# Designing a nanobody against bothropstoxin-I

Target, the basic phospholipase A2 homolog bothropstoxin-I: MRTLWIMAVLLVGVEGSLFELGKMILQETGKNPAKSYGAYGCNCGVLGRGKPKDATDRCCYVHKCCYKKLTGCDPKKDRYSYSWKDKTIVCGENNPCLKELCECDKAVAICLRENLGTYNKKYRYHLKPFCKKADPC

Starting nanobody, numbered sequentially along the chain: DVQLVESGGGLVQAGGSLRLSCAASGFTISDYQTYWGRQAPGKGREWVSGIDADGDTTAYASSVKGRFTISRDNAKNTLYLQMNNLKPEDTALYYCAKVSYDDDFRVYWGQGTQVTVSS

The two are predicted to dock like this:
Amino acid sequence: MRTLWIMAVLLVGVEGSLFELGKMILQETGKNPAKSYGAYGCNCGVLGRGKPKDATDRCCYVHKCCYKKLTGCDPKKDRYSYSWKDKTIVCGENNPCLKELCECDKAVAICLRENLGTYNKKYRYHLKPFCKKADPC
Amino acid sequence: DVQLVESGGGLVQAGGSLRLSCAASGFTISDYQTYWGRQAPGKGREWVSGIDADGDTTAYASSVKGRFTISRDNAKNTLYLQMNNLKPEDTALYYCAKVSYDDDFRVYWGQGTQVTVSS
Repeated sequence: MRTLWIMAVLLVGVEGSLFELGKMILQETGKNPAKSYGAYGCNCGVLGRGKPKDATDRCCYVHKCCYKKLTGCDPKKDRYSYSWKDKTIVCGENNPCLKELCECDKAVAICLRENLGTYNKKYRYHLKPFCKKADPC
Repeated sequence: DVQLVESGGGLVQAGGSLRLSCAASGFTISDYQTYWGRQAPGKGREWVSGIDADGDTTAYASSVKGRFTISRDNAKNTLYLQMNNLKPEDTALYYCAKVSYDDDFRVYWGQGTQVTVSS
């Protein structure tokens, strides 16, 4: 498994559709996606999944489970189209896998916005030893 | 101004016990992940034990698991390390550390307290 994955996803990596995901998060939350969510809790950005610390972390847990269902596309390599219409993310014309990828990213961006009220900075740089094992997807 | 002041070190015979304290000022200890590290002579810093910001989860290096217990007292803004069954290889400068939420990931630590375990 990919040490590179851990670092790239959490902190700054802008490869494949991580660019679109970051833009969606910025559009929905108004927060810097790398700083606010790049290392949040046990699931936001981090390799693997852990027992979520709060509602924000659960958004990322669900997002990782959403990615596990994808077949035929790769978030690290592939890009998709979407638009921002009437303050709404609209997934564009894409092949079936890219459509699903876009919908995974849309769902997490909305979930993060909906849970801003309980976002807690104490989880922003949550260390791996403090993560308990997650339930199965 | 963030300060971490360690105390409770000293000379102890193998098999003995010590309790280290880390008094925190300039921040609220229950808002941050904190840990104990140590540095033996001629070696780099080694992570020993940590406690998450909530106080829900503690973690230990394999070399101290079962012998050391981390805890904290939020009212006194103090982190503790209970060290039992001490061994000569536990001899080190022990320091506490705070993980920061600032724009960048940062760790602040104190000057340390010396623990020396004799045979």

All structures and binding effects described here are computed predictions, and none has been measured.

## 1. Gln33His and Tyr101Glu

Problem: The binder's Gln33, in CDR1, hydrogen-bonds to the backbone of target Tyr125 and Leu127. Its Tyr101, in CDR3, lies against target Lys121 and Lys122. How do Gln33His and Tyr101Glu compare with the starting design, our first incumbent?

Solution: Predicted binding is much weaker, with no reliable pose. Glutamate might suit the lysines, but histidine may miss glutamine's hydrogen bonds. The two effects cannot be separated.

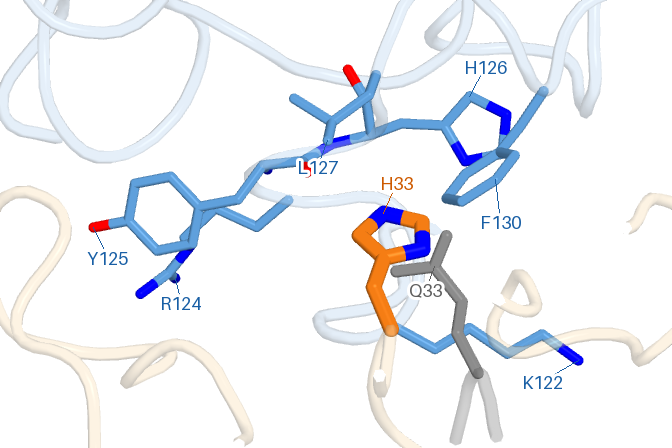
Gln33His near target Tyr125, His126 and Leu127, with the old side chain gray, the new one orange and target residues blue. Throughout, dashed lines are the polar contacts of just the one model drawn; the text goes by what most predictions agree on, which may be fewer bonds.

## 2. Asp56Tyr and Ala59Met

Problem: In CDR2, Asp56 grazes target Lys53 and Lys132, while Ala59 rests on target Pro129 and Phe130. What do Asp56Tyr and Ala59Met do?

Solution: The modelled interaction gets far weaker, and the binder's placement becomes uncertain. Methionine may crowd a snug site, while tyrosine removes a negative charge near two lysines.

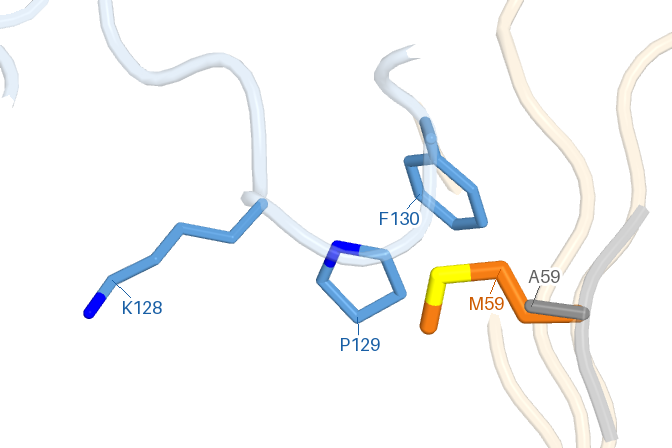
Ala59Met overlaid on the incumbent's pose, beside target Pro129 and Phe130.

## 3. Gln33Leu and Asp103Trp

Problem: Besides hydrogen bonding, Gln33 leans on target His126 and Phe130. Asp103, in CDR3, just reaches target Lys35 and Tyr125. How do the hydrophobic substitutions Gln33Leu and Asp103Trp fare?

Solution: By the model, this variant is far less likely to bind, and no clear pose emerges. Leucine's side chain cannot form hydrogen bonds, a plausible cause, though tryptophan's bulk may contribute.

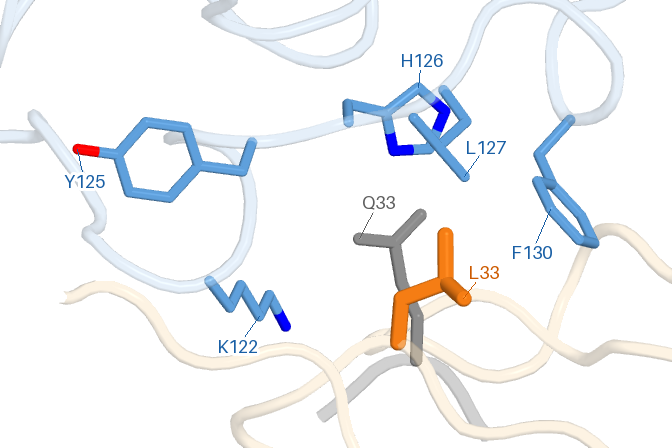
Gln33Leu among target Tyr125, His126, Leu127 and Phe130.

## 4. Thr57Asp and Tyr101Asn

Problem: Thr57, in CDR2, touches target Phe130, and Tyr101 hydrogen-bonds to the backbone of target Lys122. What follows from Thr57Asp and Tyr101Asn?

Solution: Predicted binding is stronger, and this variant becomes the incumbent. Asp57 keeps the Phe130 contact and adds salt bridges to target Lys53 and Lys132. Asn101 retains only target Lys121, but neighbouring Asp102 gains backbone hydrogen bonds to target Arg124 and Tyr125, and Asp103 settles against target Lys35. The added charge may help, and a smaller residue at 101 may let CDR3 sit closer.

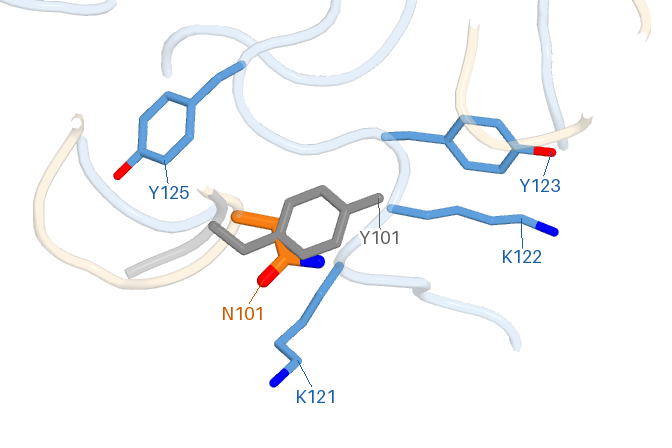
Tyr101Asn beside target Lys121 and Lys122.

## 5. Asp57Arg and Asn101Tyr

Problem: Asp57 now pairs with two target lysines, and Asn101 touches target Lys121. What happens with Asp57Arg and Asn101Tyr?

Solution: The modelled interaction weakens sharply, leaving no dependable pose. Only Arg57 distinguishes this variant from the starting design, which has a defined pose, so repulsion between arginine and the lysines is a likely cause.

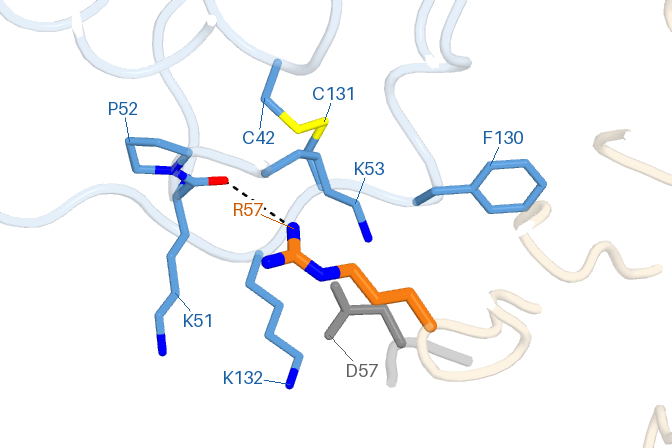
Asp57Arg near target Lys53, Phe130 and Lys132.

## 6. Thr58Phe and Asn101Gln

Problem: Thr58, in CDR2, brushes target Phe130, and Asn101 meets target Lys121. Does enlarging both, through Thr58Phe and Asn101Gln, matter?

Solution: Predicted binding is about the same, so the incumbent stays. Phe58 makes only glancing contact. Gln101 reaches target Lys122, and both it and Gln33 gain backbone hydrogen bonds with target Arg124, while Asp102 loses its own. These changes may roughly cancel.

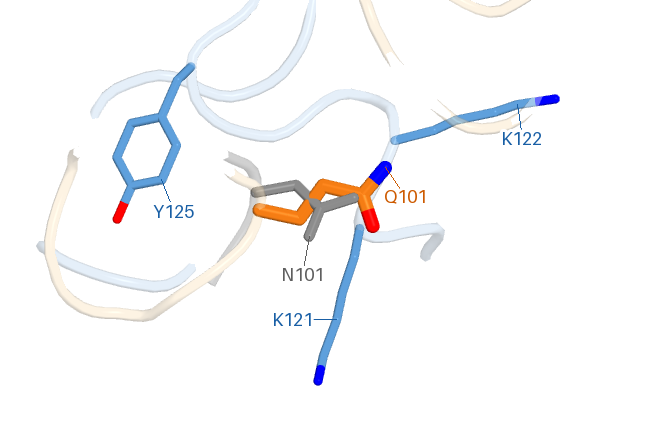
Asn101Gln beside target Lys121, Lys122 and Tyr125.

## 7. Asp52Leu and Asn101Ile

Problem: Asp52, in CDR2, forms a salt bridge with target Lys53 and touches target His126 and Phe130. Asn101 sits against target Lys121. What is the effect of Asp52Leu with Asn101Ile?

Solution: The variant is much less likely to bind, by the model, and cannot be placed reliably. Losing the salt bridge probably hurts, although branched isoleucine could also disturb CDR3.

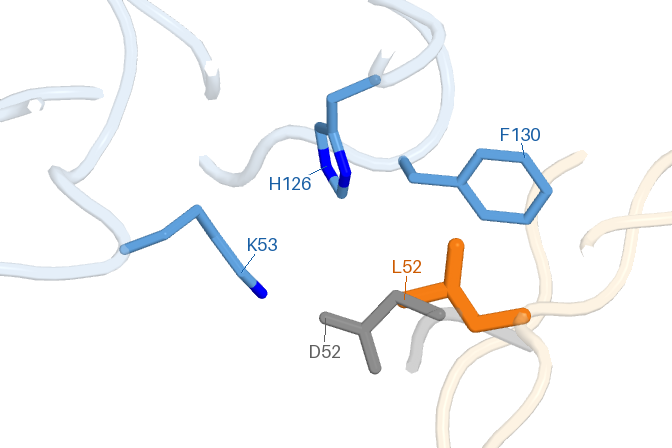
Asp52Leu near target Lys53, His126 and Phe130.

## 8. Gln33Tyr and Asp103Glu

Problem: Gln33 holds the target backbone, and the incumbent's Asp103 forms a salt bridge with target Arg124. How do Gln33Tyr and the charge-preserving Asp103Glu compare?

Solution: Predicted binding is far weaker, without a convincing pose. Tyrosine may not fit where glutamine's slim amide does, and glutamate's extra length could misplace the charge.

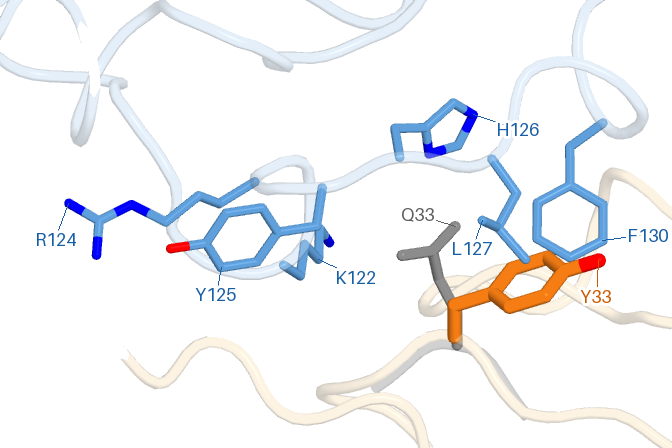
Gln33Tyr overlaid on the incumbent's pose, near target Tyr125, His126 and Leu127.

## 9. Asp57Tyr and Asn101Tyr

Problem: Asp57 contacts target Phe130 as well as two lysines, and Asn101 contacts target Lys121. What do two aromatic rings, from Asp57Tyr and Asn101Tyr, bring?

Solution: They give a much weaker modelled interaction and an unresolved pose. Since the starting design accommodates Tyr101, the bulky, uncharged Tyr57 is the likelier reason the pose is lost.

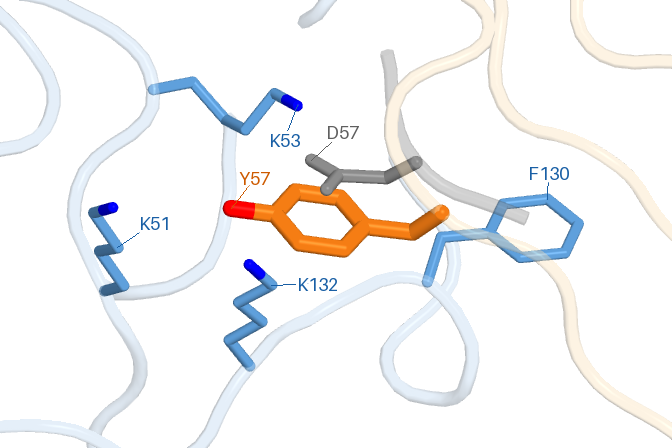
Asp57Tyr near target Lys53, Phe130 and Lys132.

## 10. Asp102Val and Asp103Tyr

Problem: Asp102 makes backbone hydrogen bonds to target Arg124 and Tyr125, and Asp103 engages both of those plus target Lys35. Where do Asp102Val and Asp103Tyr lead?

Solution: Binding becomes far less likely, by the model, which finds no trustworthy arrangement. Removing two acids probably costs attraction to this basic patch and may reshape the loop.

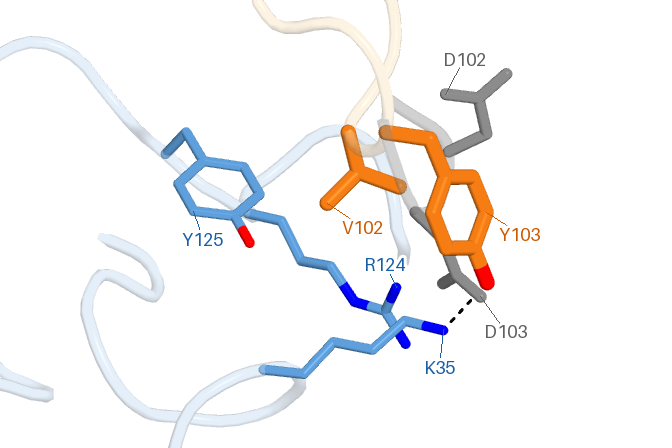
Asp102Val and Asp103Tyr beside target Lys35, Arg124 and Tyr125.

## 11. Gly50His and Asp104Leu

Problem: Gly50, in CDR2, scarcely contacts target Phe130, and Asp104, in CDR3, skims target Tyr125. What do Gly50His and Asp104Leu change?

Solution: Predicted binding weakens greatly, and no firm pose is found. Such faint contacts do not explain the loss. Histidine may lack room, or Asp104 may support the loop's shape.

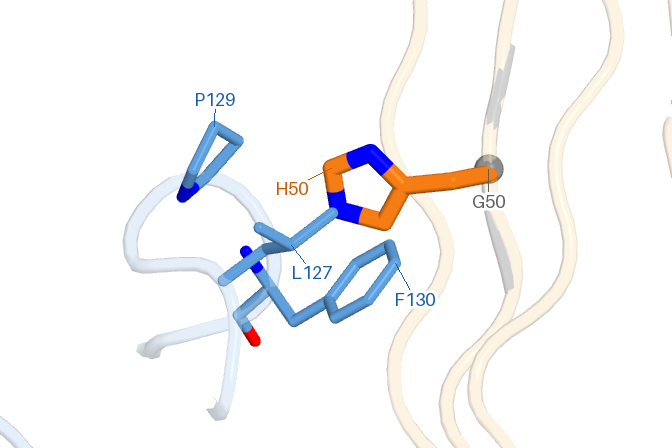
Gly50His overlaid on the incumbent's pose, near target Leu127, Pro129 and Phe130.

## 12. Asp57Thr and Asn101His

Problem: Asp57 bridges target Lys53 and Lys132, while Asn101 rests on target Lys121. How does the pair Asp57Thr and Asn101His perform?

Solution: The modelled interaction is essentially unchanged, and the incumbent remains. Thr57 loses both bridges, Asp102 its bond to target Tyr125, and Asp103 its contact with target Lys35. Meanwhile, binder His101, Trp47 and Phe105 pick up target Lys122, Phe130 and Met7, respectively. Only His101 separates this variant from the start, suggesting that replacing Tyr101 helps by itself and that Asp57 is optional.

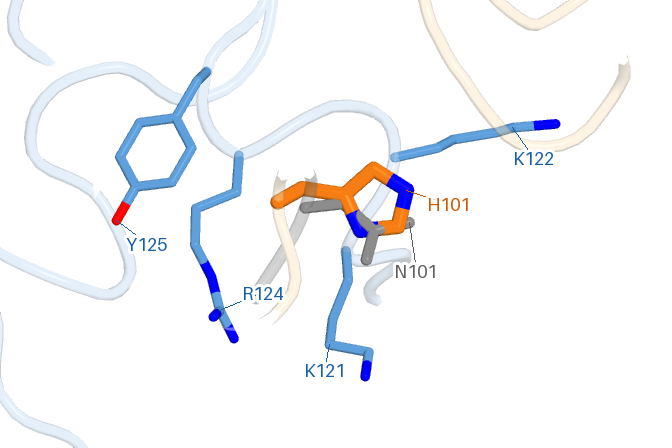
Asn101His near target Lys121, Lys122 and Arg124.

## 13. Val99Gly and Asp103Ser

Problem: Val99, in CDR3, lightly touches target Tyr125, and Asp103 bonds with target Arg124 and Tyr125. What comes of shrinking them with Val99Gly and Asp103Ser?

Solution: Predicted binding is much weaker. Gly99 makes no lasting contact, Ser103 keeps only target Lys35, and Asp102 loses its hydrogen bond to target Arg124. The missing salt bridge and a floppier loop may both contribute.

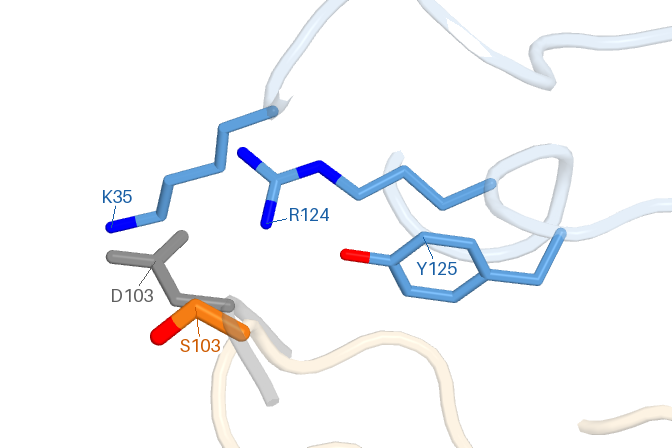
Asp103Ser beside target Lys35, Arg124 and Tyr125.

## 14. Ser100Arg and Asp102Thr

Problem: Ser100, in CDR3, grazes target Arg124 and Tyr125, the residues to which Asp102 hydrogen-bonds. What results from Ser100Arg and Asp102Thr?

Solution: The model rates this variant far less likely to bind and gives it no settled pose. Adding a positive charge and removing a negative one probably suits the neighbourhood of target Arg124 poorly.

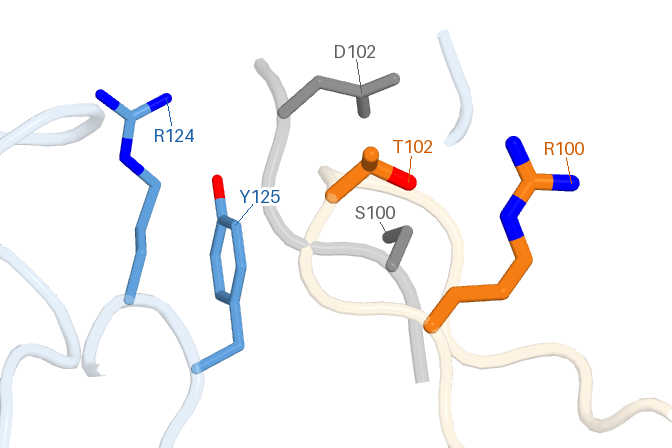
Ser100Arg and Asp102Thr beside target Arg124 and Tyr125.

## 15. Val99Ile and Phe105Pro

Problem: Val99 only just meets target Tyr125, while Phe105, also in CDR3, lies against it. How do Val99Ile and Phe105Pro fare?

Solution: The modelled interaction gets stronger, and both substitutions are kept. Ile99 reaches target Leu127, and Pro105 preserves the Tyr125 contact. Asn101 gains a backbone hydrogen bond to target Arg124 as Asp103 loses one to target Tyr125. Isoleucine may fill a hydrophobic gap and proline may stiffen the loop, but neither is tested alone.

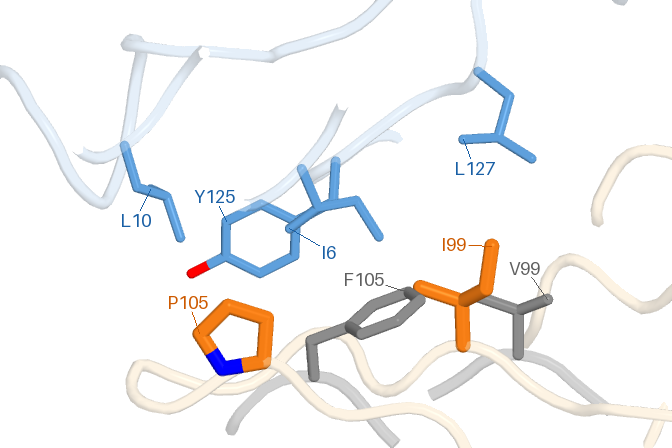
Val99Ile and Phe105Pro near target Ile6, Leu10, Tyr125 and Leu127.

## What the target wants

The best design carries Thr57Asp, Val99Ile, Tyr101Asn and Phe105Pro. Its predicted binding is far stronger than the starting design's, with moderate confidence in the interface.

Final sequence: DVQLVESGGGLVQAGGSLRLSCAASGFTISDYQTYWGRQAPGKGREWVSGIDADGDDTAYASSVKGRFTISRDNAKNTLYLQMNNLKPEDTALYYCAKISNDDDPRVYWGQGTQVTVSS

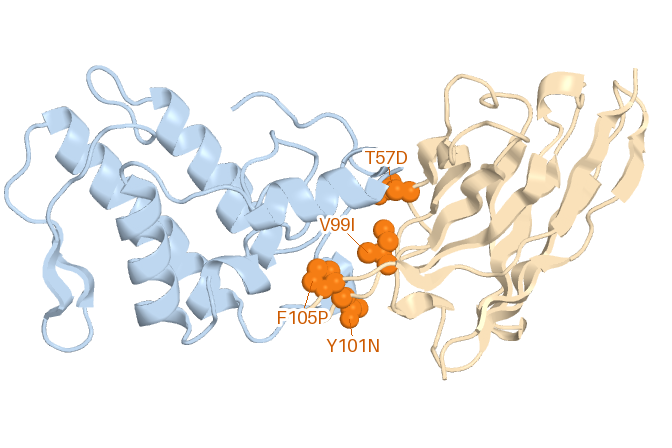
The final complex, with the target pale blue, the binder pale orange and the substituted side chains as orange spheres.

The predictions favor an acidic binder. In CDR2, Asp52, Asp54 and Asp57 surround target Lys53, with Asp54 also reaching target Lys122 and Asp57 target Lys132. In CDR3, Asp102 and Asp103 engage target Arg124. Gln33 supplies an amide for the target backbone, and every variant replacing it fares much worse, though always with a second substitution.

Modest nonpolar side chains complete the modelled fit: Ala59 on target Pro129 and Phe130, Ile99 on target Leu127, and Pro105 on target Tyr125. At binder position 101, designs with asparagine, glutamine or histidine do better than the tyrosine-bearing start.

The predictions argue against arginine or tyrosine at binder position 57, although threonine is tolerated. Less certainly, because the substitutions come in pairs, they disfavor bulk at 50 and 59, glycine at 99, positive charge at 100, and removing the acids at 52, 102 and 103.